Researcher: The target is a nuclear transport factor 2 family protein from Rhodococcus.

Target sequence: MNPDVTTLIQGELDDMYDAFQHRDWERFNVHLDPSVTAWETHLPEMIDGQAELDALRASRPAPARLSDFGASALKVDSWGDTALARYLLIGIDAATAIERRSRVTEAFRWNGTRWVIVHRHSERLQPVPSA

Starting minibinder: MFSKKEIEELREIAEELKDIKDKNNGDESALKLIARILVKFIAKSYGSDGLPIKPSIEDLKTIYDVLKENGFTKKQINAILNLILNVLRDDGVF

Backbone model:
């Protein structure tokens, strides 16, 4: 049985975010094309390439660990060896129980072995204030 | 950055925060709950007009002063502010 593209990409994201939580950057980077580009809310400039991402990680404090961290509400469309994934990235700050959320859009390419990210756009969400 | 109206709202909230602190002898779990309430207030006040949320020095001082007026110790206020700033960290996956 051949799993569909959505199932394969969910698996890639599950492993990638687990790697992030363990600060296992070698494992994290398996999920990225070497020429990956990314827009992130916390960065003013686009990340251009895995080497730049590695350098940025070496130059800054490790990001916060969040509990129950992962991709949810995943939607994937695919066209041959190209796929577009959209999802909510959700994690919980353990100290305050505040949920941190982002809208994520990622373009994937089949590289012959796995679906890898070629472009990421991540938009951090803020809670809507309650009345 | 906080408007006059927002500072008045903060003072009303602070009375509730004082009750939480006093009923729990200022323990760590009370300070975490207080930080959570204040993060929600900050997020409501700042809205979506600035990303990331980076509270101004003036707004942090306002929070400090209002908590001090309500009987919080410097140690308690610093713990609360550290929790707030840690949650609002400007970081991400990439």
């Amino acid at each position: 049985m051949n799993p569909d593209v959505t199932t394969l990409i969910q698996g890639e994201l599950d492993d990638m975010y687990d790697a992030f939580q363990h600060r296992d950057w070698e494992r994290f980077n398996v999920h990225l094309d070497p020429s990956v580009t990314a827009w992130e809310t916390h960065l003013p400039e686009m990340i251009d390439g895995q080497a730049e991402l590695d350098a940025l990680r070496a130059s800054r404090p490790a990001p916060a660990r969040l509990s129950d961290f992962g991709a949810s509400a995943l939607k994937v469309d695919s066209w041959g060896d190209t796929a577009l994934a959209r999802y909510l990235l959700i994690g919980i700050d353990a100290a305050t129980a505040i949920e941190r959320r982002s809208r994520v859009t990622e373009a994937f390419r089949w590289n012959g072995t796995r679906w890898v990210i070629v472009h990421r756009h991540s938009e951090r969400l803020q809670p809507v204030p309650s009345a | 950055m906080f408007s006059k109206k927002e500072i008045e709202e903060l003072r009303e909230i602070a009375e509730e925060l004082k009750d939480i602190k006093d009923k729990n002898n200022g323990d760590e779990s009370a300070l975490k709950l207080i930080a959570r309430i204040l993060v929600k207030f900050i997020a409501k006040s700042y809205g979506s007009d600035g990303l990331p949320i980076k509270p101004s020095i003036e707004d942090l001082k306002t929070i400090y002063d209002v908590l001090k007026e309500n009987g919080f110790t410097k140690k308690q206020i610093n713990a609360i502010l550290n929790l707030i700033l840690n949650v609002l960290r400007d970081d991400g996956v990439f």

Modeller: Every structure and binding change here is a computational prediction, not an observation.

Researcher: The binder's Lys32, in helix 2, rests against the target's Ala95. Does proline in its place cost us predicted binding?

Modeller: No, it gains, and this becomes the working design. Pro32 only grazes target Ala95 and Thr96, but binder Arg36 now leans on Thr96. The benefit may be indirect.

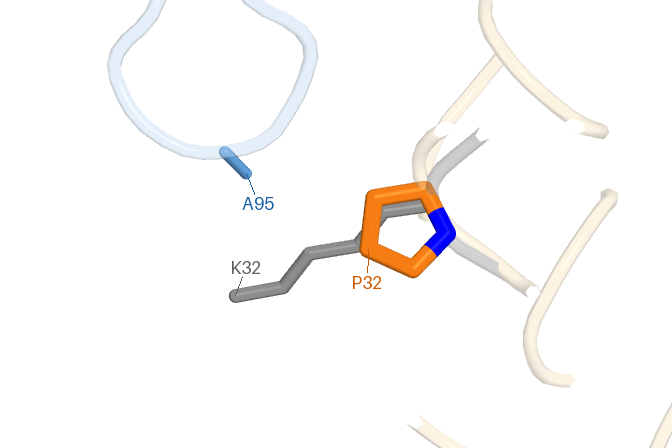
Proline in place of Lys32 near target Ala95, with the old side chain gray, the new orange and the target blue. Throughout, dashed lines are the polar contacts of just the one model drawn; the description keeps to bonds found in a majority of the models.

Researcher: Val39, in the same helix, meets target Ile98. With isoleucine there, would modelled binding suffer?

Modeller: No, it would improve, so Ile39 stays. It still meets Ile98, and binder Asp49 gains contact with target Leu125 and Gln126. The extra carbon may fit the hydrophobic patch better.

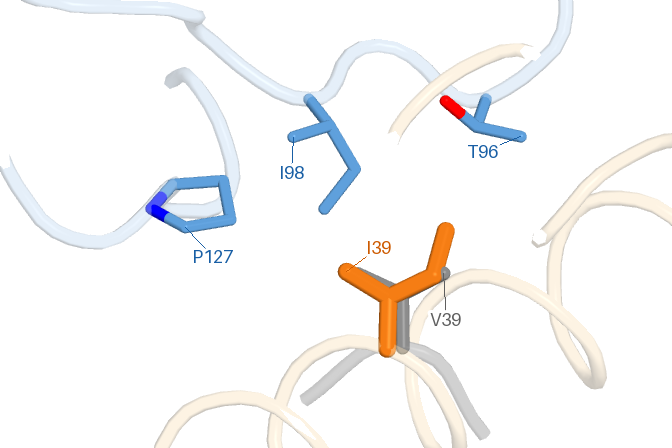
Isoleucine in place of Val39, with target Thr96, Ile98 and Pro127.

Researcher: In the binder's tail, Asp90 and Asp91 form salt bridges with target Arg124 and Arg100 respectively, while Phe94 nestles among target Phe28, Leu32, Leu53 and their neighbours. With glutamate in place of both aspartates and histidine in place of Phe94, is predicted binding stronger or weaker?

Modeller: Much weaker. Glu90 loses its bridge, Glu91 keeps only its bridge, and His94 abandons most of the pocket. Histidine is probably too polar there, though the glutamates may share the blame.

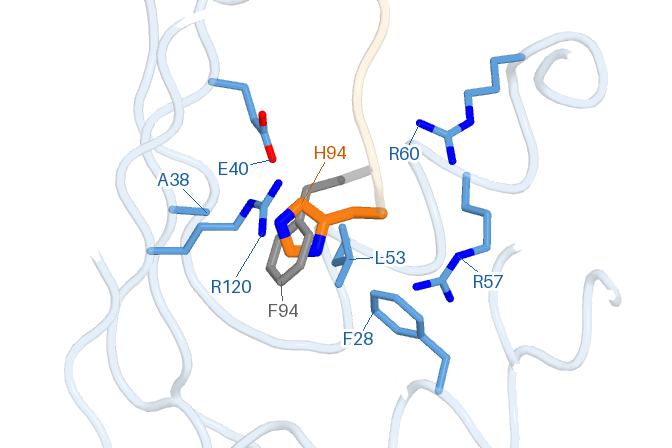
Histidine in place of Phe94, with target Phe28, Glu40, Leu53 and Arg120.

Researcher: Binder Leu51, in the loop after helix 2, brushes target Thr41. Say whether valine there raises predicted binding.

Modeller: It doesn't; binding is about flat, and Leu51 stays. Valine also just brushes Thr41, so probably neither contributes much in this pose.

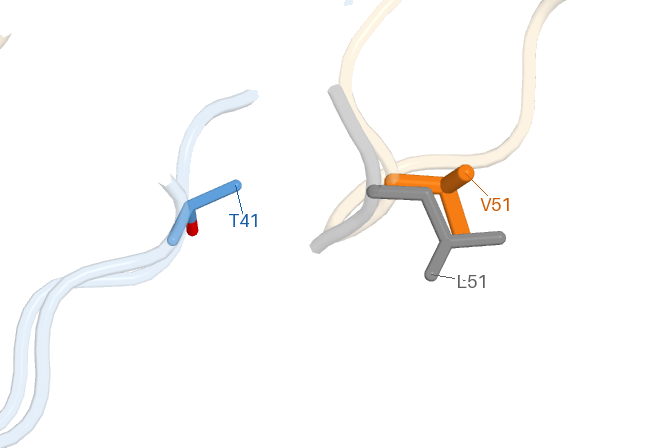
Valine in place of Leu51, beside target Thr41.

Researcher: Ile39 lies against target Ile98. Would a mutant with leucine there be expected to beat the working design?

Modeller: Probably not; it falls short. Leucine keeps Ile98, but the binder's loop rearranges, losing hydrogen bonds from Asp49 to target Gln126 and Gly50 to target Arg124. With equal-sized side chains, branching presumably matters.

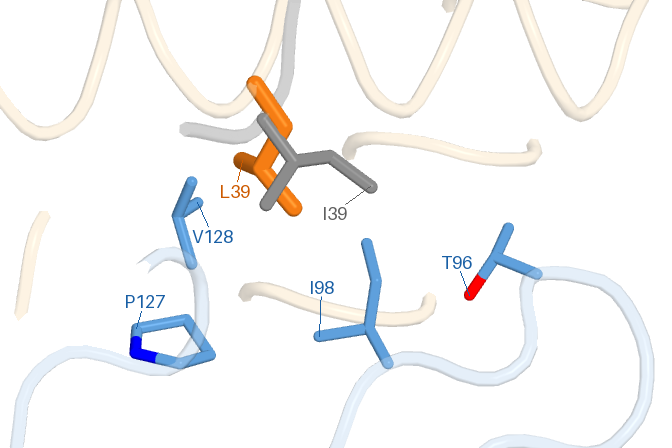
Leucine in place of Ile39, with target Thr96, Ile98 and Pro127.

Researcher: Binder Arg36 lies along target Thr96 and Ile98. Does glutamate in its place cost us predicted binding?

Modeller: Yes, binding is lost. Glu36 retains only Ile98, and the same loop bonds disappear. Arginine's reach and hydrogen-bond donors may suit this stretch better than a shorter acid.

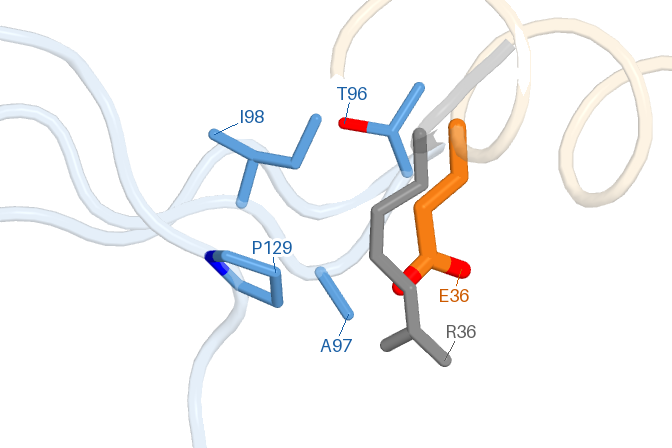
Glutamate in place of Arg36, with target Thr96, Ala97 and Ile98.

Researcher: Binder Gly47 bonds through its backbone to target Gln126, Val87 in helix 4 meets target Asp93, Thr96 and Ile98, and Arg89 hydrogen-bonds to target Ala62's backbone. With aspartate, leucine and leucine respectively, would modelled binding suffer?

Modeller: Yes, badly, and no reliable complex emerges. Leu89 cannot supply arginine's side-chain bond, but any of the replacements could be responsible.

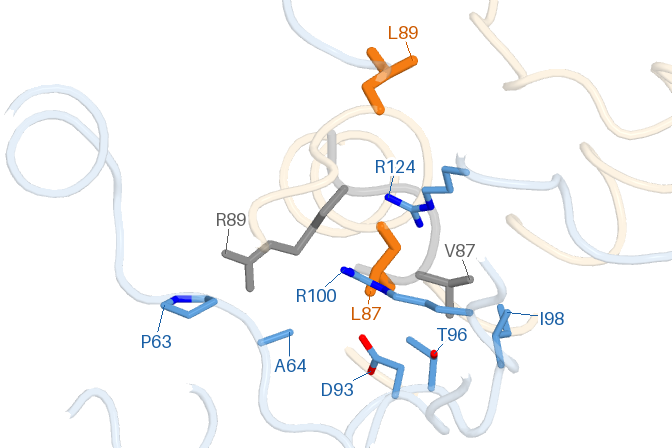
Leucines in place of Val87 and Arg89, with target Ala64, Ile98 and Arg100.

Researcher: Take glycine in place of Arg36, leucine in place of Ala43 and methionine in place of Asn86. Arg36 meets target Thr96 and Ile98, Ala43 meets target Gln126 and Pro127, and Asn86 skims target Asp93. Stronger or weaker in the prediction?

Modeller: Far weaker. Gly36 hardly reaches its partners, Leu43 stays in contact but loses a backbone bond to Gln126, and Met86 skims target Arg100. Losing arginine plausibly contributes, given the glutamate result.

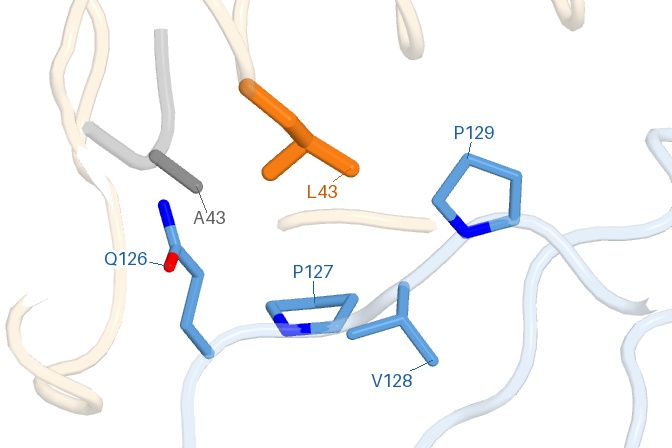
Leucine in place of Ala43, with target Gln126 and Pro127.

Researcher: Binder Gly92 sits loosely by target Phe20, His42, Pro63 and Arg124. Say whether tyrosine there raises predicted binding, together with tryptophan in place of Arg36 by target Ile98 and threonine in place of Leu51 by target Thr41.

Modeller: It doesn't; it lowers it sharply, leaving the binder's placement uncertain. Tyrosine might crowd the tail, though that replacement isn't isolated.

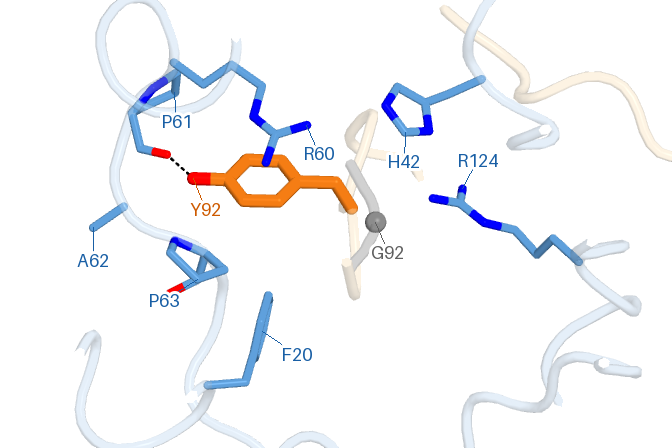
Tyrosine in place of Gly92, with target Phe20, His42, Pro63 and Arg124.

Researcher: Binder Leu83 and Leu88 lightly touch target Ala95 and Pro127 respectively, and Asp90 pairs with target Arg124. Would valine for both leucines and tyrosine in place of Asp90 be expected to beat the working design?

Modeller: Probably not; it falls far short, without a dependable pose. Shortening the leucines and removing the charge could each hurt.

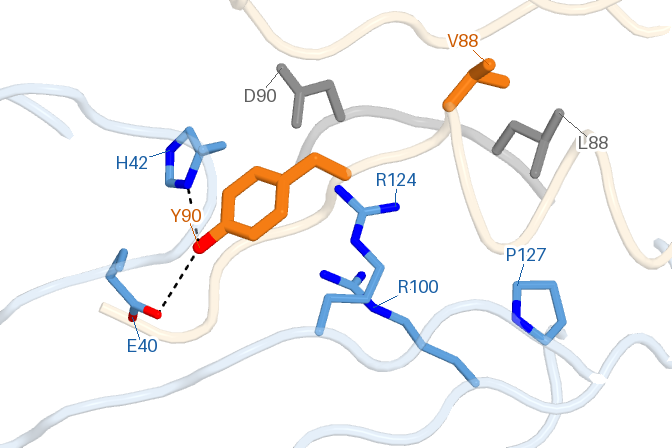
Tyrosine in place of Asp90 and valine in place of Leu88, with target His42, Arg124 and Pro127.

Researcher: In helix 2, Arg36 and Ile39 share target Ile98, while Ala43 meets target Gln126 and Pro127. Do tyrosine, leucine and valine, respectively, cost us predicted binding?

Modeller: Yes, a great deal. Tyr36 trades target Thr96 for Pro129, Leu39 keeps Ile98, and Val43 makes only faint contact. Leu39 is already unfavorable alone, so it likely explains part.

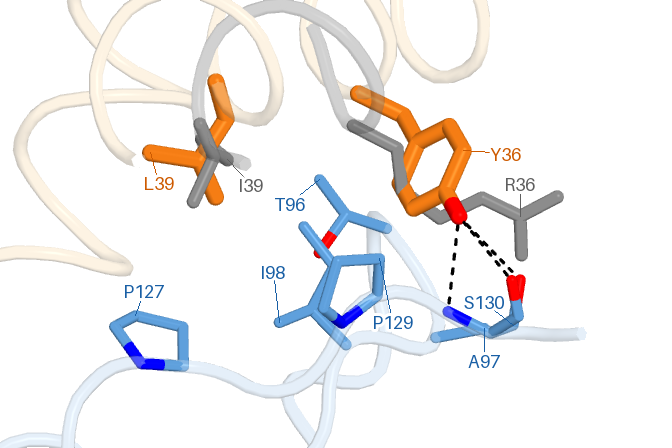
Tyrosine in place of Arg36 and leucine in place of Ile39, with target Thr96, Ile98 and Pro129.

Researcher: Binder Lys44 has no steady partner, Leu83 grazes target Ala95, and Phe94 fills the pocket by target Phe28. With asparagine, proline and tyrosine respectively, would modelled binding suffer?

Modeller: Yes, severely, with no trustworthy arrangement. Proline could disrupt helix 4, or the pocket could reject tyrosine's hydroxyl; this mutant can't separate them.

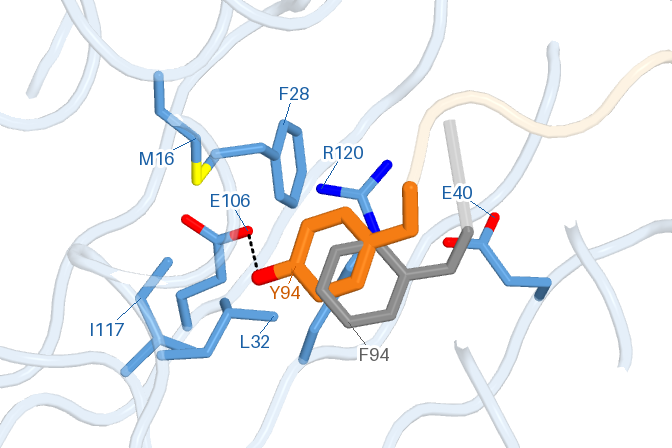
Tyrosine in place of Phe94, with target Phe28, Leu32, Glu40 and Arg120.

Researcher: Binder Leu51 and Pro52 lie by target Thr41, and Leu88 grazes target Pro127. With valine at 51 and 52 and tryptophan in place of Leu88, is predicted binding stronger or weaker?

Modeller: Stronger, and all three enter the working design. Val51 meets target Glu123, while Val52 lies against target Arg124 and Leu125, pairing backbones with Arg124. Trp88 covers Pro127 and hydrogen-bonds to target Gln126. Valine has the backbone NH that proline lacks, which probably helps the loop join this strand. Val51 alone changes little, suggesting the others matter.

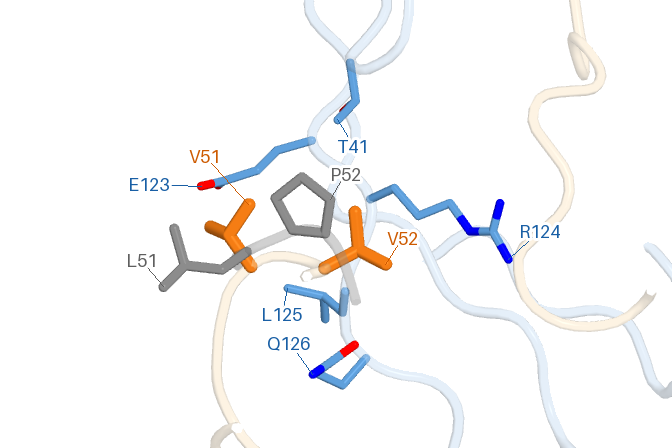
Valines in place of Leu51 and Pro52, the old binder laid onto the new pose, with target Glu123, Arg124 and Leu125.

Researcher: Binder Ala35 skims target Thr96, Lys40 meets target Pro129, and Gly92 lightly touches target Arg60 and its surroundings. Say whether serine, glutamate and alanine, respectively, raise predicted binding.

Modeller: They don't; they lower it. Ser35 and Glu40 keep those contacts and Ala92 presses on Arg60, but binder Asn86 and Val87 lose hydrogen bonds to target Asp93 and Arg100. The added methyl may displace the tail, though it isn't tested alone.

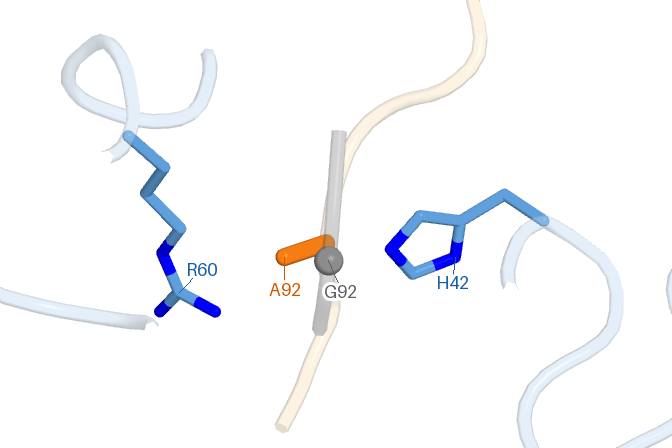
Alanine in place of Gly92, with target His42 and Arg60.

Researcher: Binder Leu83 grazes target Ala95 and Thr96, Asp90 meets target His42, and Val93 meets target Phe69 and Leu89. Would tyrosine, glutamate and proline, respectively, be expected to beat the working design?

Modeller: Most likely, yes, and all three carry forward. Tyr83 settles against Ala95 and Thr96, Pro93 adds target Tyr17, Phe20 and Phe28, and Glu90 makes only light contact. The new rings plausibly help by burying more surface, but neither can take sole credit.

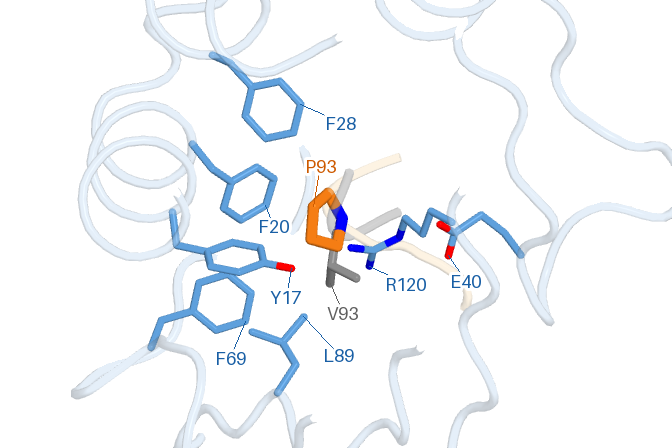
Proline in place of Val93, with target Tyr17, Phe20, Phe28, Phe69 and Leu89.

Researcher: Binder Val52 pairs with target Arg124, Trp88 holds target Gln126 and Pro127, and Glu90 brushes target His42 and Arg124. Does restoring proline, leucine and aspartate cost us predicted binding?

Modeller: Yes, heavily. Pro52 returns to target Thr41, Leu88 hardly reaches Pro127, and Asp90 rests on His42. Binder Val51 also loses target Glu123. This supports the value of the backbone pairing and tryptophan, without separating them.

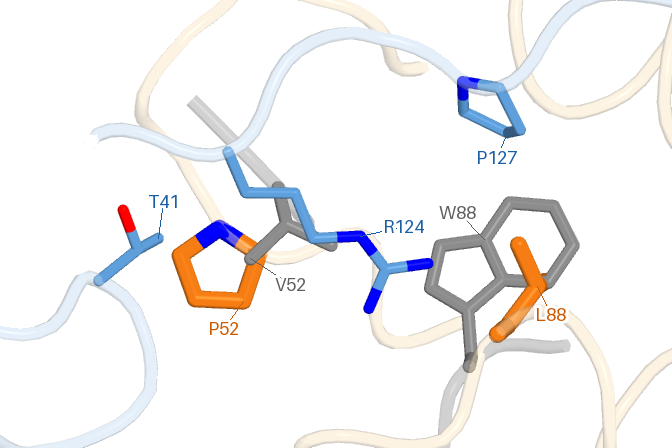
Proline in place of Val52 and leucine in place of Trp88, the old binder laid onto the new pose, with target Thr41, Arg124 and Pro127.

Researcher: Binder Pro32 skims target Ala95 and Thr96, Ile39 meets target Thr96 and Ile98, and Val51 meets target Glu123. With tyrosine, methionine and glutamate respectively, would modelled binding suffer?

Modeller: Yes, greatly, and no convincing pose remains. Glu51 might repel Glu123, but the other replacements also alter positions that matter.

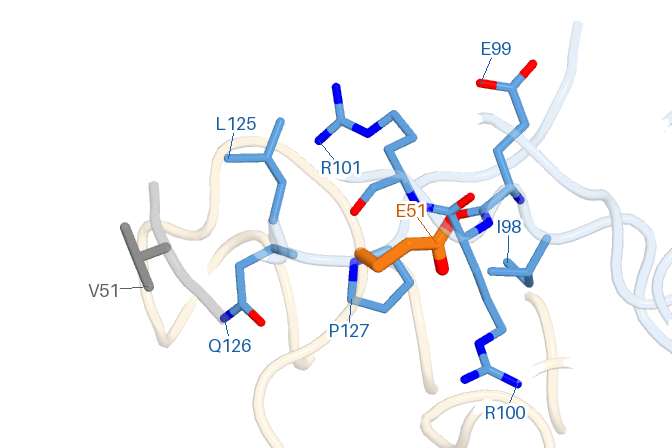
Glutamate in place of Val51, laid onto the earlier design's pose, with target Arg101, Leu125 and Gln126.

Researcher: Consider valine in place of Ile39, alanine in place of Val52 and tyrosine in place of Arg89. The originals meet the target's Thr96 and Ile98, Arg124 and Leu125, and Ala62 and Ala64, respectively. Stronger or weaker in the prediction?

Modeller: Much weaker, with the binding geometry unresolved. Smaller side chains at 39 and 52 probably sacrifice packing, and tyrosine may not reproduce arginine's bond.

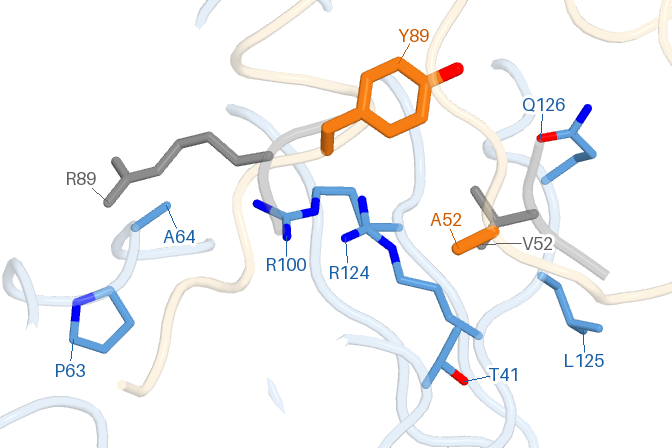
Tyrosine in place of Arg89 and alanine in place of Val52, laid onto the earlier design's pose, with target Ala64, Arg124 and Leu125.

Researcher: Which design comes out best?

Modeller: The working design with Pro32, Ile39, Val51, Val52, Tyr83, Trp88, Glu90 and Pro93. It is predicted to bind far better than the start, with a confidently modelled interface.

Final sequence: MFSKKEIEELREIAEELKDIKDKNNGDESALPLIARILIKFIAKSYGSDGVVIKPSIEDLKTIYDVLKENGFTKKQINAILNYILNVWREDGPF

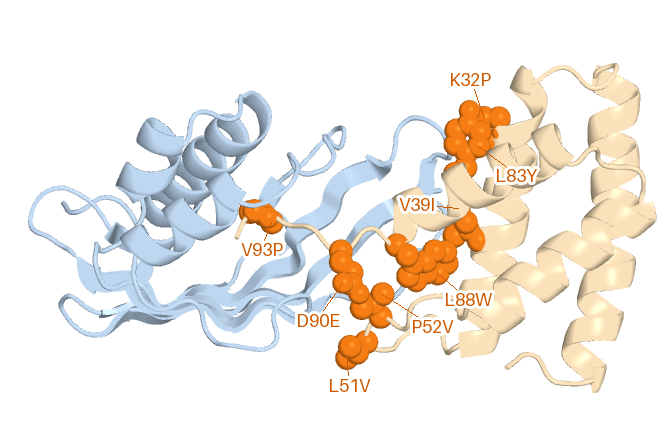
The whole final complex, target pale blue and binder pale orange, with side chains that differ from the start as orange spheres.

Researcher: What does this target want from a binder?

Modeller: The predictions favor a tail with nonpolar rings, Pro93 and Phe94, in the pocket around target Phe28. Beside them, Gly92 stays small, Asp91 pairs with target Arg100, and Arg89 bonds to target Ala62. Along target residues 95 to 98, they favor Arg36's reach, branched Ile39 and Val87, and aromatic Tyr83, with Pro32 nearby. Along target residues 123 to 127, they favor Val51, Val52 with its free backbone NH, and Trp88's large, hydrogen-bonding ring.

They disfavor glutamate at binder position 36 and leucine at 39. Less certainly, because these replacements come in combinations, they argue against proline at 52, losing Arg89, enlarging Gly92 and making Phe94 more polar.